# Substitutions in a minibinder against a bacterial NUDIX domain-containing protein

The target was a bacterial NUDIX domain-containing protein.

Target sequence: MPTLGAFAVIFDSSGNVLLCHRTDRDMWNLPGGRVELCETPSDAVVREVLEEVGLRVRVQRLLGIYSVPRKNDLVFSFQCAPIGGVLGTSDEADRVAWFGRTSIPANTLLRHIERIEDAYALAEGACVKIQK

Starting minibinder: SEKGYYSAKEFYLPINLSISEKIQDDFEKNGGKLKDEEKFKEEQTKEVMKKYNVSEDEAKDVVKDITDGAVKVFKQEWEEQN

Computed backbone of the complex, before any changes:
Amino acid sequence: MPTLGAFAVIFDSSGNVLLCHRTDRDMWNLPGGRVELCETPSDAVVREVLEEVGLRVRVQRLLGIYSVPRKNDLVFSFQCAPIGGVLGTSDEADRVAWFGRTSIPANTLLRHIERIEDAYALAEGACVKIQK
Amino acid sequence: SEKGYYSAKEFYLPINLSISEKIQDDFEKNGGKLKDEEKFKEEQTKEVMKKYNVSEDEAKDVVKDITDGAVKVFKQEWEEQN
């Protein structure tokens, strides 16, 4: 059975995206994680964002469903907006920062770069994609 | 300059995605590395200049930044899996 994941593309009012820097390596990624028992993917993404970066978010839309066969993952990615909370680090993320479209760190996980580009490129609707 | 080139930064994300996917493919084919990193950067610089009508200097800067970052990421992933 694939694991279910839920990840957030969070934009501020200027269109900057929130990324987390991993504690275990020099890499940036989107906040997110596994969908737990008795949880919808949108519930999971709200929980994961709060846990990892301290923000409360509203899910604005489903951005897409991304199948990652090599990882045996089925991932729901959501576009979100902050509605409260205070940015902070966690055991999983030692830095959290906003990046403009032209300044996304080059050492960001490739699958997440694609999701960010999809969010900027798709004015509406959702995609269904396979990622390596 | 005065010739009407676009800024390479306007296309940063699509350039990043294109280059990173190629690097990922090379890592899979070549056992966790780019075969010839300097040749790769030269080829990608030319491709970026042609596709996006950006100056050589800006294309070089963007290609170098993206290639260096992506190689770091894929080396870490390769070592974790292998």

All structures and binding outcomes here were computed, not measured.

## 1. G69D

Binder G69, on helix 3, grazed target loop residues A106 and N107. The sequence containing G69D was predicted to bind far more loosely than the starting design, which remained the parent, the best design so far. No reliable complex emerged; presumably a charged side chain could not fit so close to the loop.

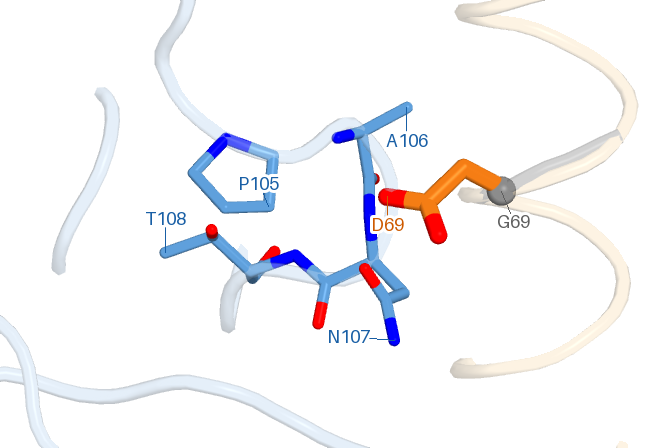
G69D placed on the parent's pose near target A106 and N107, with the old residue gray, the new orange and target residues blue. Only one of the repeated predictions is pictured each time, with dashes for its possible hydrogen bonds; the text counts only contacts that most of the models share.

## 2. N16L

On helix 1, binder N16 rested against target I113. Relative to the parent, N16L was predicted to bind far better, and it was carried forward. Leucine kept that contact and reached target I104 and A106, probably suiting this nonpolar patch better than an amide needing hydrogen-bond partners. Elsewhere, binder Y12 picked up target S103, while binder S20 left target L110.

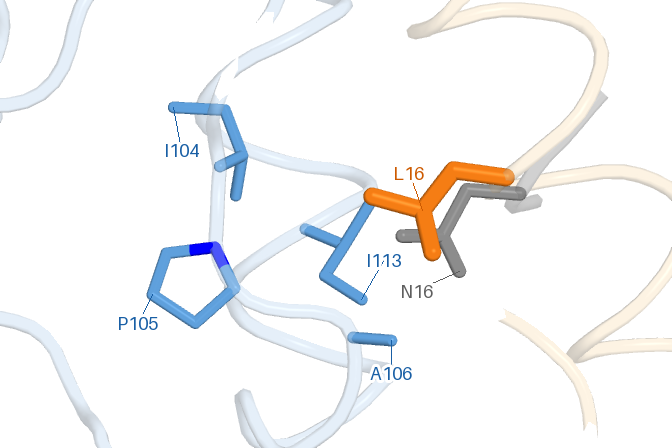
N16L among target I104, P105, A106 and I113.

## 3. Q24S+V73L

Binder Q24 lay against target L110 and K132, and binder V73 against target M27 and N107. Q24S+V73L hurt modelled binding badly and was dropped. Serine only brushed target L110, and leucine kept only target N107. Both positions lost packing, so either could have been responsible.

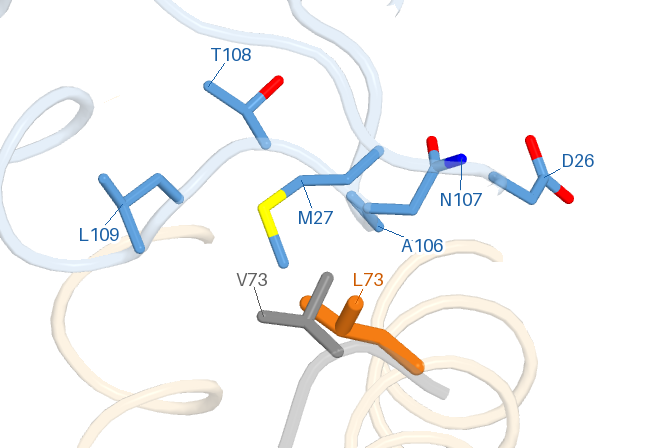
V73L near target M27, N107 and L109.

## 4. E80N

Binder E80, late in helix 3, formed a salt bridge with target R25. With E80N, the sequence was predicted to bind far more loosely, and the parent stayed. The binder could not be placed with confidence. A neutral amide would forfeit the charge pairing, though that alone need not explain so large a fall.

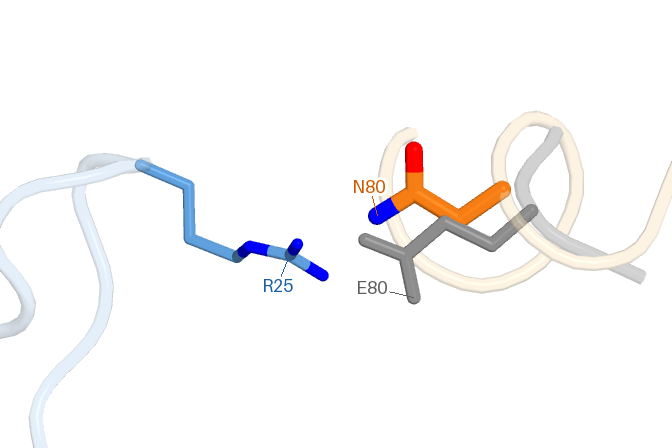
E80N overlaid on the parent's pose beside target R25.

## 5. L17K+E80W

Binder L17 touched target I113, E114 and E117, while binder E80 paired with target R25. Compared with the parent, L17K+E80W was expected to bind about equally, and it was not adopted. Lysine lay along target E114 and bridged to E117, but approached the like charge of target K129. Tryptophan found no steady partner. Binder S20 regained target L110, and binder Q76 hydrogen-bonded to the backbone of target D26. Gains and losses may have cancelled.

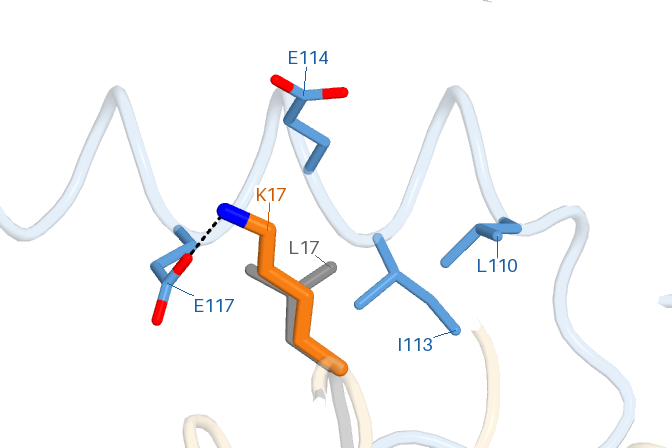
L17K facing target I113, E114 and E117.

## 6. A70M

Binder A70, on helix 3, made glancing contact with target A106. A70M greatly weakened computed binding and was discarded. The prediction settled on no clear arrangement, perhaps because methionine needed more room than the gap between helix and target loop allowed.

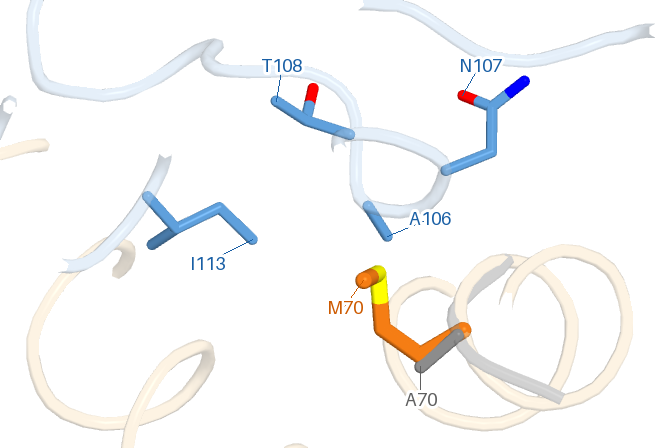
A70M set into the parent's pose near target A106, N107 and T108.

## 7. F74W+Q81S

Binder F74 leaned on target L110, whereas binder Q81 had no lasting target contact. The sequence containing F74W+Q81S was predicted to bind more loosely and was not kept. Tryptophan still met target L110, serine remained unengaged, and binder E77 gained a salt bridge to target R25. These contacts did not explain the decline.

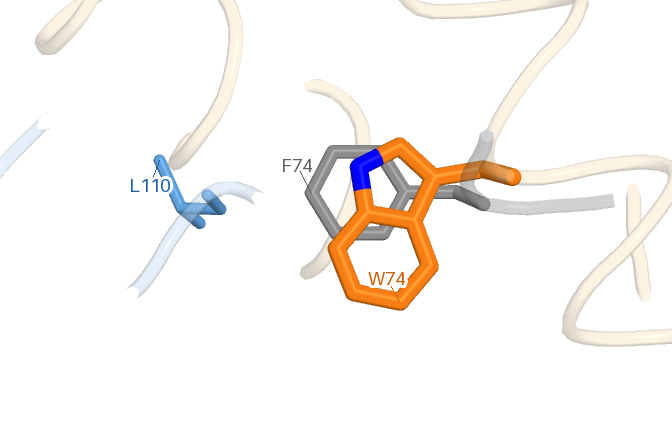
F74W beside target L110.

## 8. L16F

Binder L16 sat among target I104, A106 and I113. Against the parent, L16F was predicted to bind far worse, so leucine stayed. There was no dependable bound structure. Since phenylalanine is also hydrophobic, the likely trouble was the size and rigid shape of its ring.

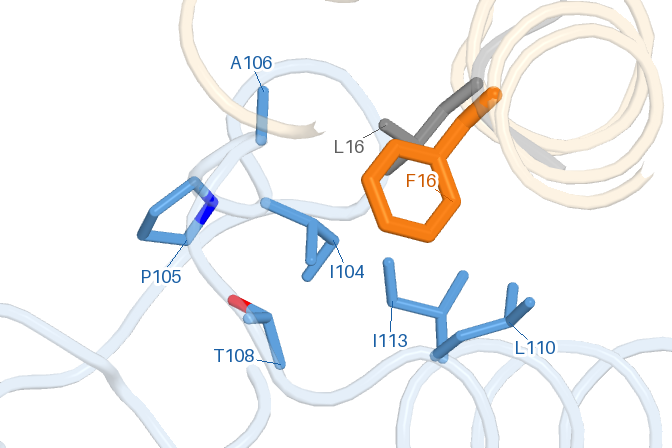
L16F superimposed on the parent's pose among target I104, A106 and I113.

## 9. E21K

Binder E21, on helix 1, touched target L110 and lay near another negative charge, target E114. E21K helped predicted binding, and this design became the parent. Lysine kept the contact with target L110 and formed no salt bridge in this model, so relief of repulsion was the likeliest reason.

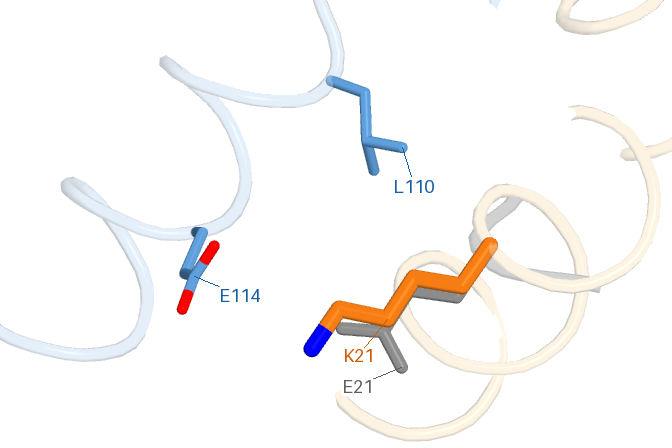
E21K alongside target L110 and E114.

## 10. Y12F+D25H

Binder Y12 covered target T102, S103 and I104 and hydrogen-bonded to the I104 backbone; binder D25 paired with target K132. The sequence carrying Y12F+D25H bound more loosely in the prediction and was set aside. Phenylalanine preserved the packing but lacked the hydroxyl for the hydrogen bond, and histidine held no steady contact. Either lost polar interaction could have mattered.

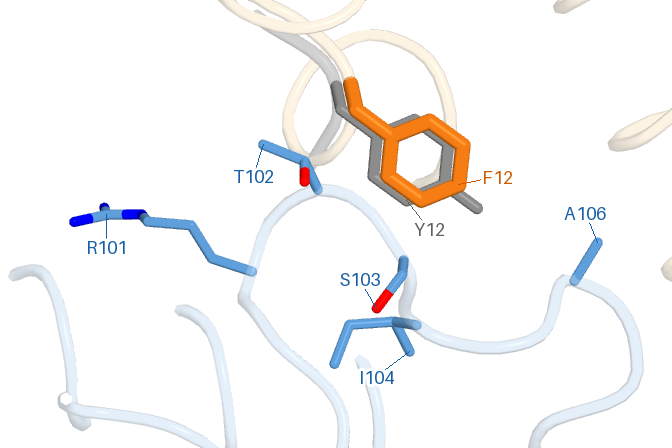
Y12F against target T102, S103 and I104.

## 11. V73A+E80N

Binder V73 contacted target M27 and N107, and binder E80 bridged to target R25. V73A+E80N was predicted to bind about as well as the parent, which was retained. Alanine kept both of valine's partners, while asparagine only skimmed target R25. Binder K21 gained a salt bridge to target E114, binder L13 and Q76 reached target I104 and D26 respectively, and binder I66 lost target A106. The gains may have compensated, but with both K21 and A73 new since design 4, why E80N was tolerated here remained unresolved.

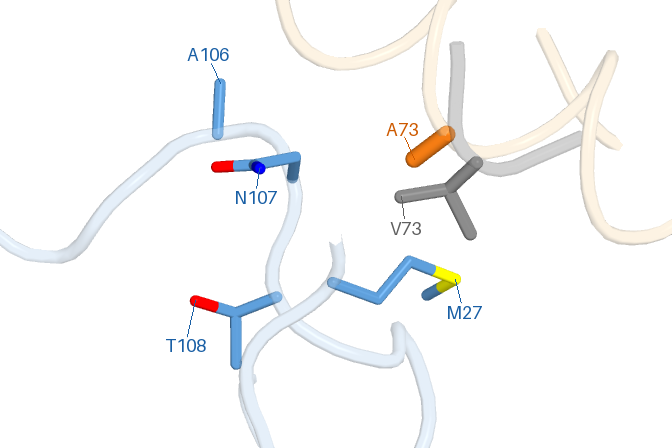
V73A next to target M27 and N107.

## 12. S20W

Binder S20, on helix 1, sat against target L110. S20W sharply reduced modelled binding and was rejected. No convincing complex formed, suggesting that the bulky indole could not fit where serine had approached the target so closely.

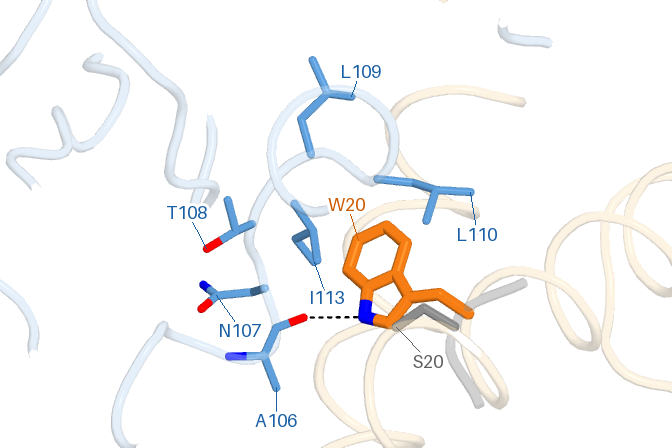
S20W placed on the parent's pose near target T108, L109 and L110.

## 13. L13V+L16I

Binder L13 touched target E117 and Y120, and binder L16 met target I104, A106 and I113. The sequence containing L13V+L16I was predicted to bind far more loosely, leaving the parent unchanged. Its placement was uncertain. Both replacements branch at the beta carbon, which may have spoiled packing or destabilized helix 1, but neither was tested alone.

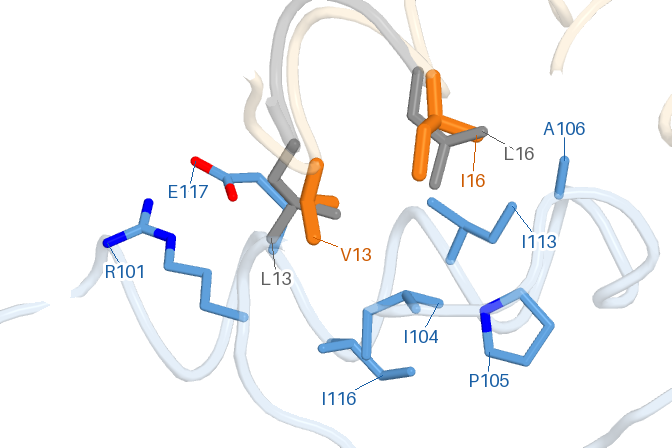
L13V+L16I with target I104, A106, I113 and E117.

## 14. S20E+D65L

Binder S20 adjoined target L110, while binder D65, on helix 3, just reached target A106. Relative to the parent, S20E+D65L was expected to bind far worse and was dropped. No trustworthy pose resulted. A carboxylate crowded against target L110 was a plausible cause, although D65L could also have contributed.

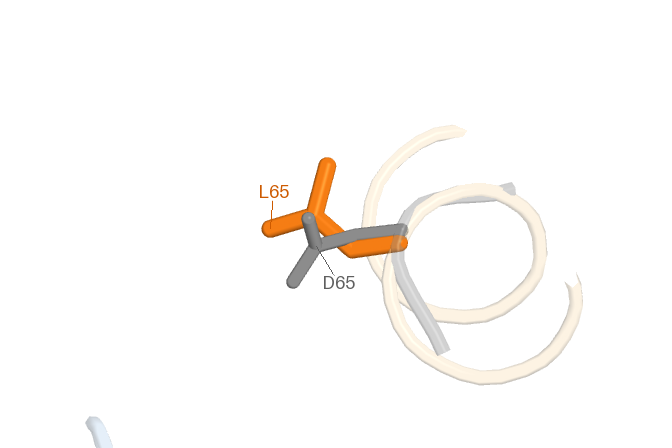
D65L on the parent's pose, with no target residue near enough to draw.

## 15. E28D+Q81E

Binder E28 formed salt bridges with target R70 and K132; binder Q81 had no steady partner. E28D+Q81E improved computed binding, and both substitutions were carried forward. The shorter aspartate kept only target R70, the new glutamate paired with target K71, and binder E77 gained a bridge to target R111. The added charge pairing on helix 3 probably helped, though the substitutions' effects were not separated.

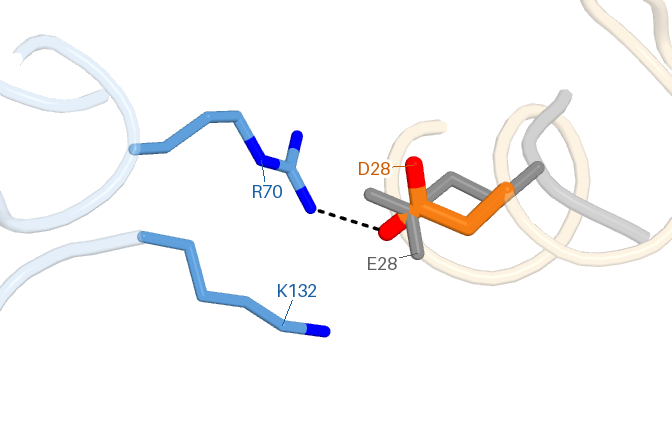
E28D near target R70 and K132.

## 16. L13R+G69Y

Binder L13 lay against target E117 and Y120, and binder G69 lightly touched target A106 and N107. With L13R+G69Y, the sequence was predicted to bind far more loosely and was discarded. It had no well-defined bound position. Tyrosine may have crowded the target loop, as suspected for aspartate in design 1, but arginine could equally have disrupted leucine's packing.

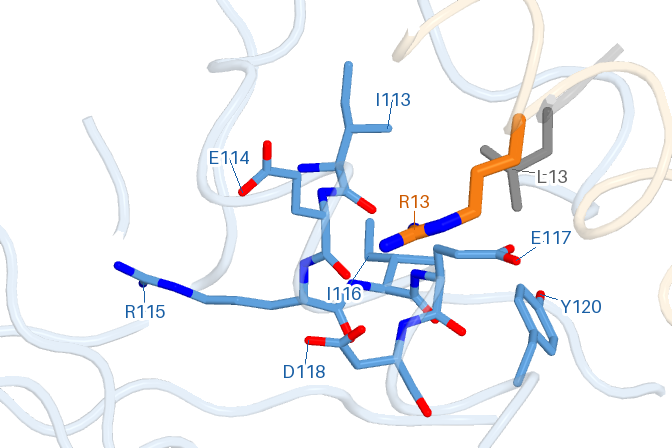
L13R overlaid on the parent's pose near target E117 and Y120.

## 17. D65F+E80G

Binder D65 grazed target A106, and binder E80 both lay against and charge-paired with target R25. Compared with the parent, D65F+E80G was predicted to bind worse and was not kept. Phenylalanine settled onto target A106, while glycine scarcely reached target R25. Binder V73 gained target T108, and binder K72 lost its packing against target D26. The missing salt bridge at position 80, or glycine's tendency to loosen helices, may have outweighed the new packing.

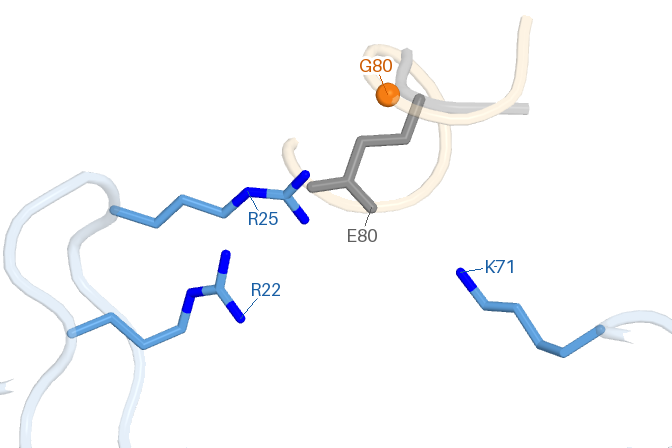
E80G with target R22, R25 and K71.

## What this target wants from a binder

The best was design 15, carrying N16L+E21K+E28D+Q81E. It had a confidently modelled interface and was predicted to bind far better than the start.

Final sequence: SEKGYYSAKEFYLPILLSISKKIQDDFDKNGGKLKDEEKFKEEQTKEVMKKYNVSEDEAKDVVKDITDGAVKVFKQEWEEEN

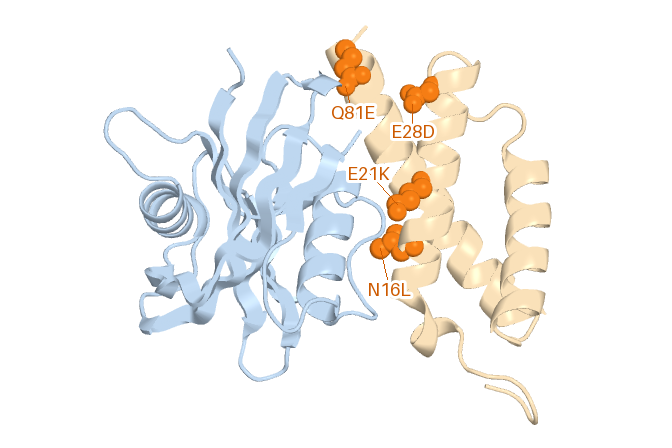
The final complex, with the target pale blue, the binder pale orange and side chains differing from the start as orange spheres.

The predictions favored a closely fitted nonpolar center. The clearest preference was leucine at binder position 16, against target I104, A106 and I113, where asparagine and phenylalanine both fared far worse. Binder L13, L17, V73 and F74 supplied surrounding packing, and binder Y12 added a hydrogen bond to the target backbone. Near target residues 106 to 110, the predictions favored the small side chains of binder S20, G69 and A70; every design adding bulk or charge at those positions fared far worse.

Around this center, they favored complementary charges, notably lysine rather than glutamate at binder position 21, near target E114. In the best design, binder D25, D28, E77, E80 and E81 paired with target K132, R70, R111, R25 and K71 respectively, and binder K72 with target D26. Replacing binder E80 was sometimes tolerated alongside another substitution, but never improved predicted binding. Overall, the models argued against crowding the central target loop or placing like charges face to face at the rim.